# Side-chain changes in a minibinder against a DUF6894 domain-containing protein

The target is the DUF6894 domain-containing protein from Bosea sp. PAMC 26642.

Target sequence: MPKFYFTTDNGKVVDADDEGVELPDYIAAKDEAQNALVDIIRERLPNGEHADFKVEVQDETGDAIYLALMKFEAGNPKEKATMDQQAIDEAVADVAAAINSMGQSALR

Starting binder sequence: SPNELRISGSIERIRVKGRDVVRIQVEVVFRGYLVRSILQLIDDGIPESTALALQSELADIAVSVVRAN

All structures and effects on binding are computed rather than measured, and rest on a prediction of the interface.

## Valine in place of Ile46 and methionine in place of Leu54

In the design with valine in place of Ile46 and methionine in place of Leu54, the predicted bond with the target is about as strong as in the starting binder, the initial baseline. Ile46, in a binder loop, only grazes target Gln34 and Tyr66, and the shorter valine has no lasting partner. On the binder's helix, methionine rests against target Gln34 as leucine does, suggesting that either nonpolar chain serves. Neither change is kept.

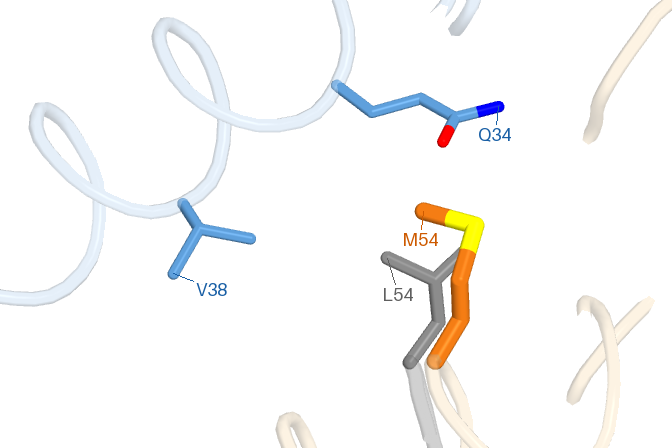
Methionine in place of binder Leu54 near target Gln34 and Val38, with the old side chain gray, the new one orange and target residues blue. In every panel, a dashed line is a polar contact in that particular model; the text follows the consensus of the predictions, so the two can differ.

## Phenylalanine in place of Tyr33 and arginine in place of Glu57

With phenylalanine in place of Tyr33 and arginine in place of Glu57, the modelled complex seems about as tightly bound. On the binder's third strand, the ring still meets target Ala74 without its hydroxyl. On the helix, arginine replaces a salt bridge to target Arg42 with a like charge, but hydrogen-bonds to target Asn35 and touches target Val38, which may compensate. The baseline stands.

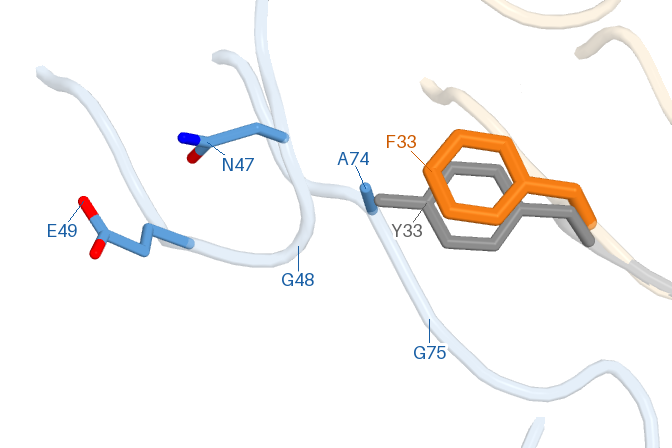
Phenylalanine in place of binder Tyr33, with target Glu49, Ala74 and Gly75.

## Threonine in place of Ile61

Predicted affinity with threonine in place of Ile61 is greatly reduced. From the binder's helix, isoleucine nestles against target Ile41, Arg42 and Leu45. The threonine design cannot be placed reliably on the target, so its contacts are unknown, but a smaller, polar side chain probably covers this largely nonpolar patch poorly. Isoleucine stays.

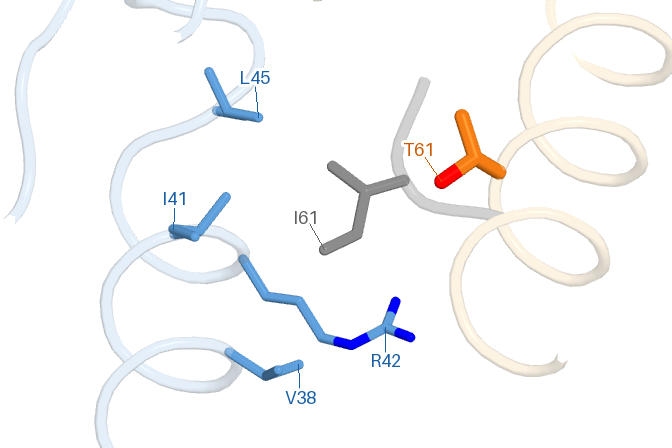
Threonine in place of binder Ile61, overlaid on the baseline pose, with target Ile41, Arg42 and Leu45.

## Glutamate in place of Lys17, arginine in place of Ala53 and phenylalanine in place of Leu58

With glutamate in place of Lys17, arginine in place of Ala53 and phenylalanine in place of Leu58, the design is expected to be a superior binder. On the helix, Leu58 reaches only target Met70, whereas the larger ring also covers target Leu37, Val38 and Ile41. Loop residue 17 keeps target Ala96 and adds target Ile99, and the previously unengaged position 53 now brushes target Gln34 and Asn35. Broader nonpolar contact may outweigh the hydrogen bonds lost elsewhere to target Tyr26 and Tyr66, though no single change can be credited. All three enter the baseline.

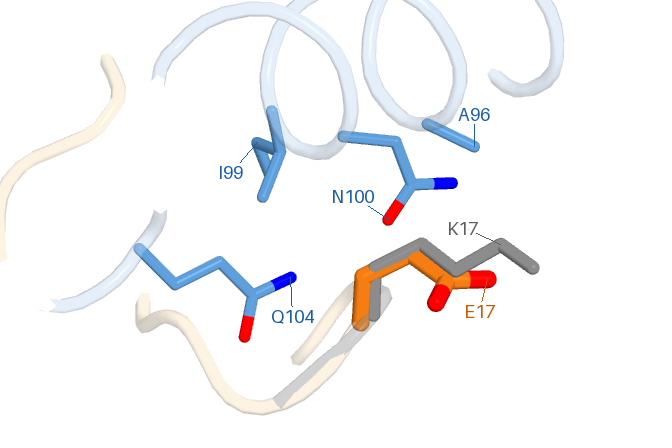
Glutamate in place of binder Lys17, with target Ala96, Ile99 and Asn100.

## Methionine in place of Ser37

Methionine in place of Ser37 appears to boost predicted binding. On the third strand, serine touches only target Met70, while methionine also reaches target Phe72. A long, flexible, nonpolar chain probably fills the space beside these hydrophobic residues better than a small hydroxyl group does. The change is carried forward.

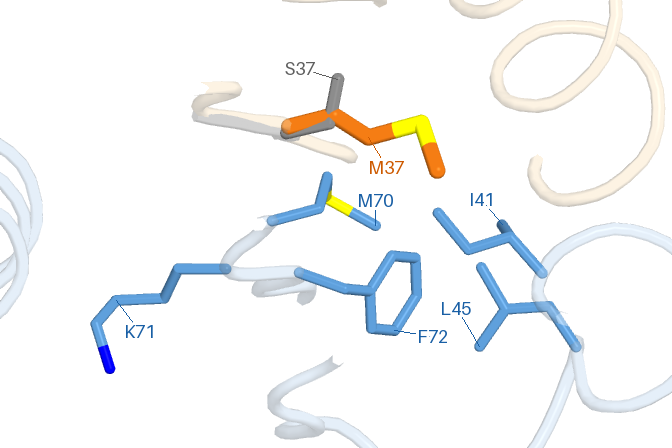
Methionine in place of binder Ser37, with target Met70 and Phe72.

## Glutamate in place of Arg19 and tyrosine in place of Asp43

In the design with glutamate in place of Arg19 and tyrosine in place of Asp43, the computed bond with the target is weaker than in the baseline. Position 19, on the second strand, still meets target Ile99. In the loop, tyrosine leans on target Lys30, where aspartate has no stable contact. These contacts do not explain the decline, and both changes are dropped.

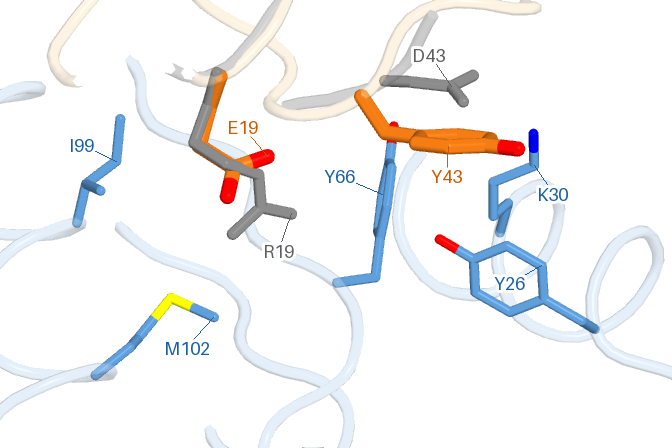
Tyrosine in place of binder Asp43 and glutamate in place of binder Arg19, with target Lys30, Tyr66 and Ile99.

## Isoleucine in place of Val16

With isoleucine in place of Val16, the predicted complex seems about as tightly bound. From the first strand, either residue lies against target Val95, Ala96 and Ile99. This hydrophobic helix face apparently accommodates the extra carbon without benefiting from it. Valine remains.

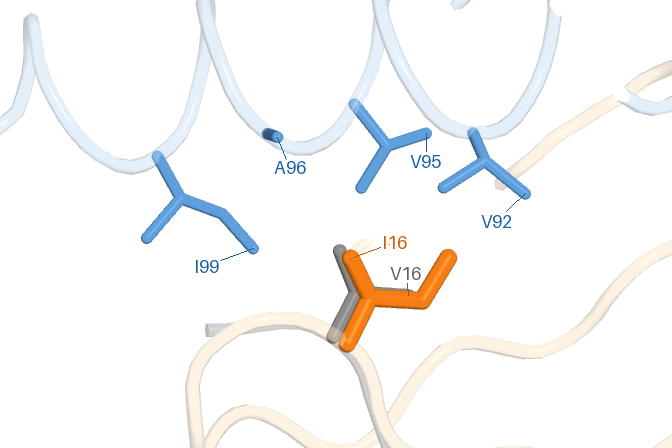
Isoleucine in place of binder Val16, with target Val95, Ala96 and Ile99.

## Histidine in place of Gln40 and proline in place of Asp44

Computed affinity with histidine in place of Gln40 and proline in place of Asp44 is improved. On the third strand, histidine keeps the backbone pairing with target Leu69 and the packing against target Ala91 and Val95, but lacks glutamine's hydrogen bond to that alanine's backbone. Loop position 44 has no persistent partner in either design. Elsewhere, binder Val16 gains target Val92, binder Ile38 gains target Ile88, and binder Asp43 hydrogen-bonds to target Tyr66, suggesting a better overall fit. Both changes join the baseline.

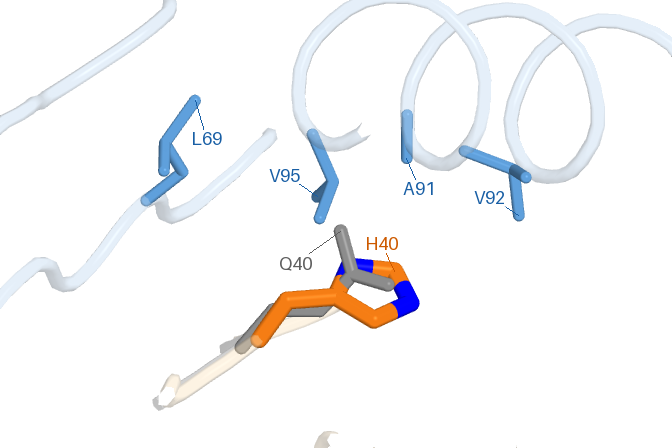
Histidine in place of binder Gln40, with target Leu69, Ala91 and Val95.

## Glutamine in place of His40

With glutamine in place of His40, the design is predicted to be an inferior binder. The hydrogen bond to the backbone of target Ala91 returns, but binder Ile38 parts from target Ile88. Because binder Pro44 remains, this reversal isolates a contribution from histidine, whose flat ring may seat the strand better against the target's helix. Histidine is retained.

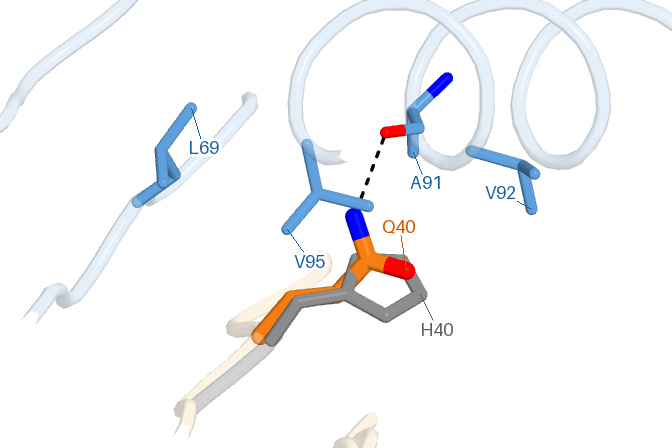
Glutamine in place of binder His40, with target Leu69, Ala91 and Val95.

## Isoleucine in place of Glu17, alanine in place of Tyr33 and glutamine in place of Leu34

Together, isoleucine in place of Glu17, alanine in place of Tyr33 and glutamine in place of Leu34 appear to compromise predicted binding severely. Early in the third strand, tyrosine covers target Ala74 and Gly75, whereas alanine only skims the glycine. Glutamine keeps the backbone bond to target Gly75 and contact with target Pro77, but loses target Lys80. Loop residue 17 loses target Asn100, and binder Asp43 loses its polar links. Thinner packing at this end of the strand is a plausible cause, though the effects cannot be separated. None is kept.

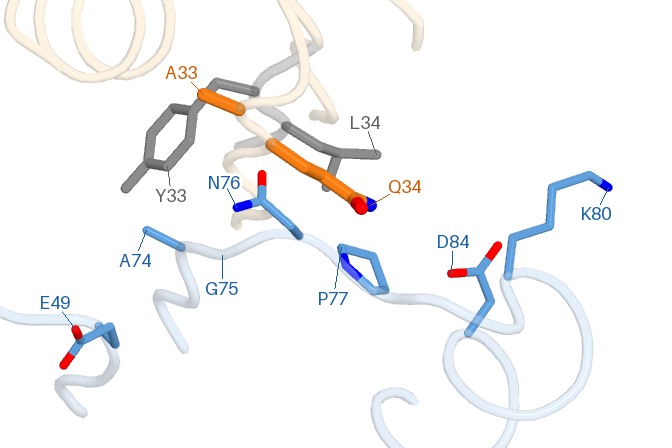
Glutamine in place of binder Leu34 and alanine in place of binder Tyr33, with target Ala74, Gly75, Pro77 and Lys80.

## Methionine in place of Val35 and isoleucine in place of Asp43

In the design with methionine in place of Val35 and isoleucine in place of Asp43, the modelled bond is weaker than in the baseline. Strand position 35 meets target Phe72 either way. In this baseline Asp43 forms a salt bridge with target Lys30 and a hydrogen bond with target Tyr66, while isoleucine merely rests on the tyrosine. Binder Glu57 also loses its bridge to target Arg42, and binder Val65 leaves target Phe72. These losses may add up, and both changes are discarded.

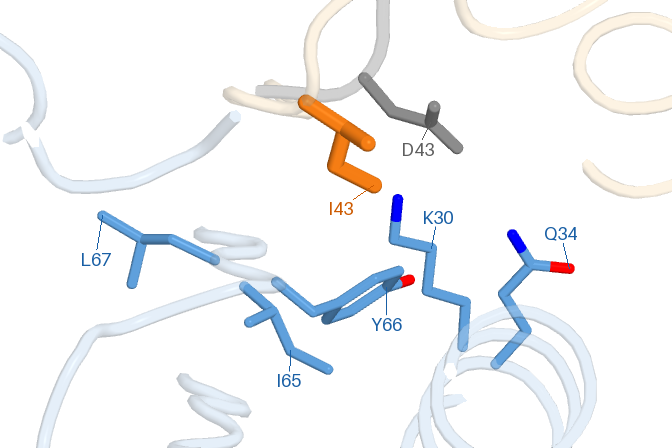
Isoleucine in place of binder Asp43, with target Lys30 and Tyr66.

## Tryptophan in place of Leu34, threonine in place of Ile38 and alanine in place of Glu57

With tryptophan in place of Leu34, threonine in place of Ile38 and alanine in place of Glu57, the computed complex seems more loosely bound. Tryptophan leaves target Pro77 but spreads over target Glu73 through Asn76, Lys80 and Met83, adding hydrogen bonds. Threonine preserves strand pairing with target Lys71 but gives up target Ala87 and Ile88, and alanine loses glutamate's contacts with target Val38 and Arg42. The losses seem to outweigh whatever the large ring adds, and the baseline holds.

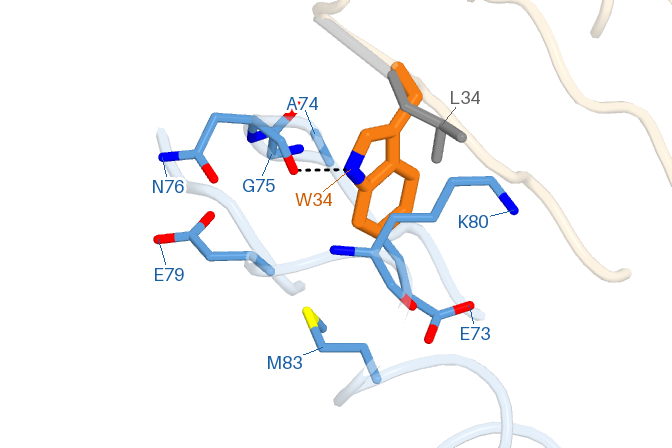
Tryptophan in place of binder Leu34, with target Gly75, Asn76, Lys80 and Met83.

## Isoleucine in place of Arg19, leucine in place of Asp43 and leucine in place of Phe58

Predicted affinity with isoleucine in place of Arg19 and leucine in place of both Asp43 and Phe58 is essentially unchanged. Residue 19 keeps target Ile99 and Leu107 and adds target Gln104. Residue 43 touches target Lys30 and Tyr66 without polar bonds. Residue 58 leaves target Leu37 and Met70 and scarcely reaches target Ile41. Gains may balance losses, or these side chains may matter little. None is adopted.

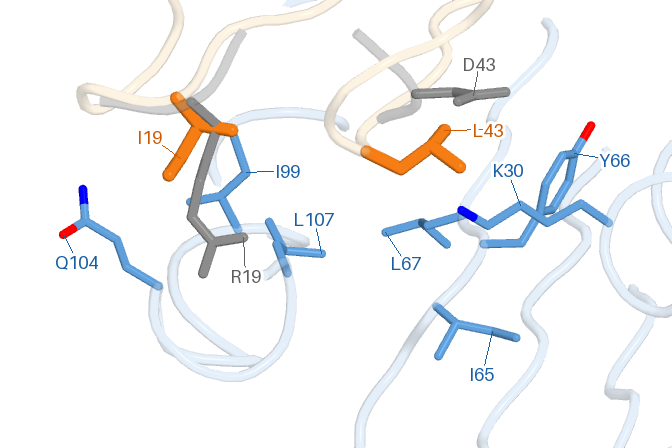
Isoleucine in place of binder Arg19 and leucine in place of binder Asp43, with target Lys30, Tyr66, Ile99 and Leu107.

## Proline in place of Met37 and phenylalanine in place of Leu54

With proline in place of Met37 and phenylalanine in place of Leu54, the design is expected to be a far inferior binder. Residue 37 still meets target Met70 and Phe72, and residue 54 still meets target Gln34, so direct contacts explain little. Proline lacks an amide hydrogen and constrains the backbone, so it may distort the third strand, consistent with neighboring Ile38 losing target Ile88. Phenylalanine could also contribute, and both are rejected.

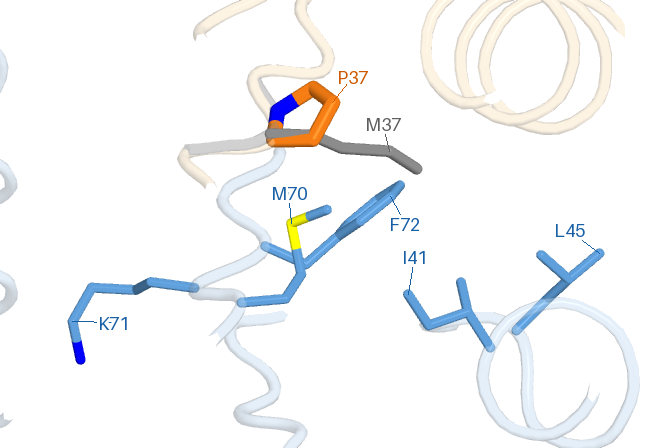
Proline in place of binder Met37, with target Met70, Lys71 and Phe72.

## Glutamate in place of His40

Glutamate in place of His40 appears to compromise computed binding. Contacts with target Leu69, Ala91 and Val95 persist, but other binder residues lose target Ile88, Val92 and Asn100. A charge may be unwelcome beside this nonpolar surface, yet neutral glutamine also falls short, so loss of the ring is the likelier shared cause. Histidine stays.

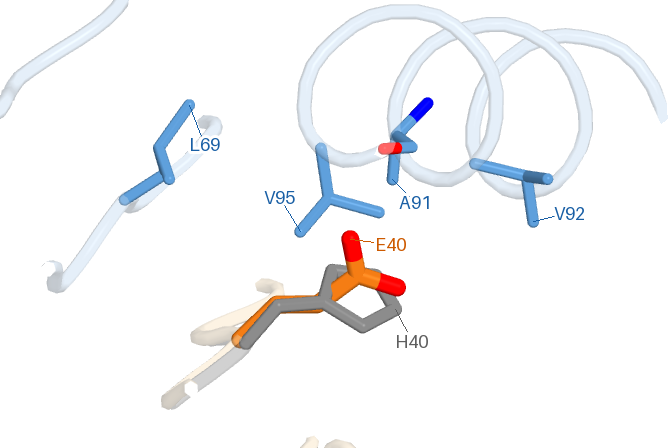
Glutamate in place of binder His40, with target Leu69, Ala91 and Val95.

## Glutamate in place of Leu41

In the design with glutamate in place of Leu41, the predicted bond is about as strong as in the baseline. At the end of the third strand, packing against target Ala68 gives way to hydrogen bonds with target Gln34 and Tyr66. Binder Asp43 meanwhile loses its polar links to target Lys30 and Tyr66, so one carboxylate may simply displace another. Leucine remains.

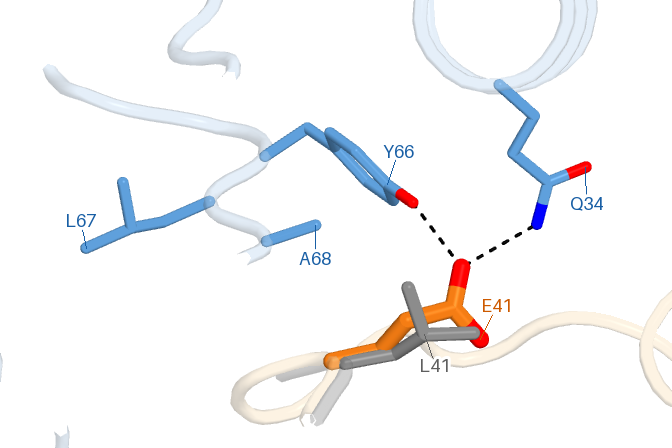
Glutamate in place of binder Leu41, with target Gln34, Tyr66 and Ala68.

## Isoleucine in place of Phe58

With isoleucine in place of Phe58, the modelled complex seems about as tightly bound. This helix position keeps target Met70 but loses target Leu37 and Ile41. Binder Met37 takes up contact with the latter, perhaps compensating, so the aromatic ring appears dispensable here. The baseline keeps phenylalanine.

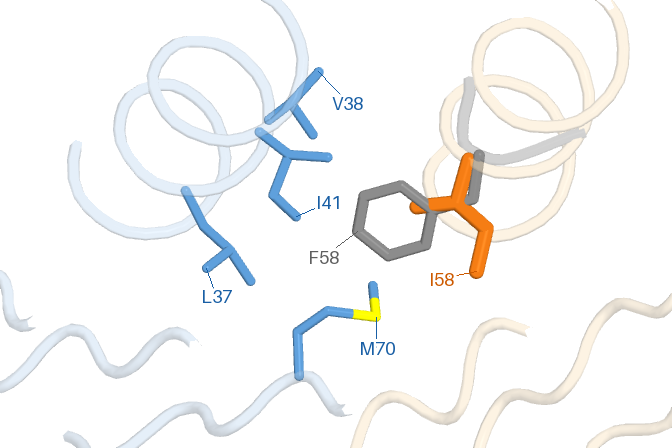
Isoleucine in place of binder Phe58, with target Leu37, Ile41 and Met70.

## Methionine in place of Arg36, proline in place of Arg53 and asparagine in place of Leu54

Expected affinity with methionine in place of Arg36, proline in place of Arg53 and asparagine in place of Leu54 is sharply reduced. In the baseline, strand residue Arg36 pairs with the backbone of target Glu73 and forms a salt bridge with target Asp84, while both helix residues engage target Gln34. No trustworthy arrangement emerges for the new complex. Methionine cannot form that bridge and proline may disrupt the helix, but the cause is unresolved. None is carried forward.

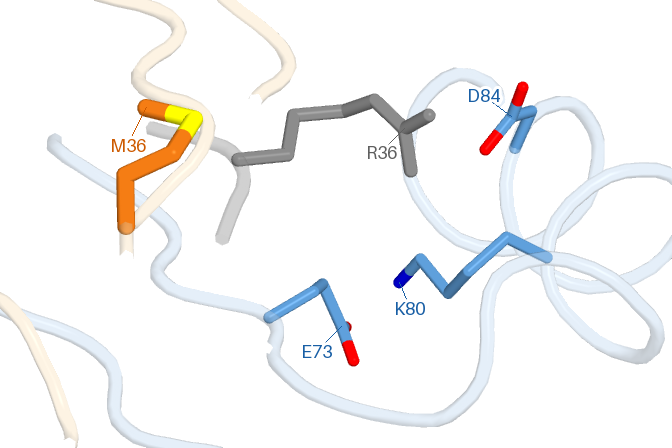
Methionine in place of binder Arg36, overlaid on the baseline pose, with target Glu73, Lys80 and Asp84.

## The resulting design and the target's preferences

The best design is the baseline established by histidine in place of Gln40 and proline in place of Asp44, which also carries Glu17, Met37, Arg53 and Phe58. It is predicted to bind far better than the starting binder, with a confidently modelled interface.

Final binder sequence: SPNELRISGSIERIRVEGRDVVRIQVEVVFRGYLVRMILHLIDPGIPESTALRLQSEFADIAVSVVRAN

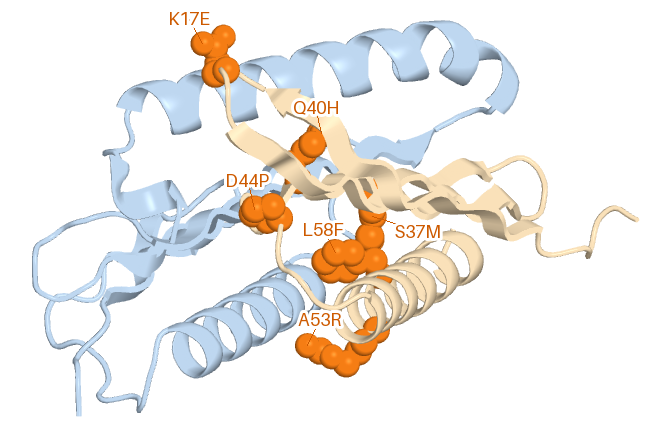
The whole final complex, with the target pale blue, the binder pale orange and side chains that differ from the start as orange spheres.

The predictions favor a binder whose residues 34 to 42 pair, backbone to backbone, along target Leu67 to Gly75, with nonpolar packing on either side. The clearest side-chain preferences are methionine at binder position 37, against target Met70 and Phe72; histidine at 40, against target Ala91 and Val95; and hydrophobic isoleucine at 61, against target Ile41 and Arg42. Combined changes suggest, less firmly, keeping an aromatic residue at binder position 33, nonpolar bulk at 34 and 38, and arginine at 36 facing target Asp84.

Binder positions 16 and 58 accept other hydrophobic residues, and 41 accepts glutamate. The predictions disfavor threonine at 61, glutamine or glutamate at 40 and, more tentatively, proline within the pairing strand or the helix. They give no reason to sacrifice the packing of binder Ile38 against the target's helix for an added hydrogen bond.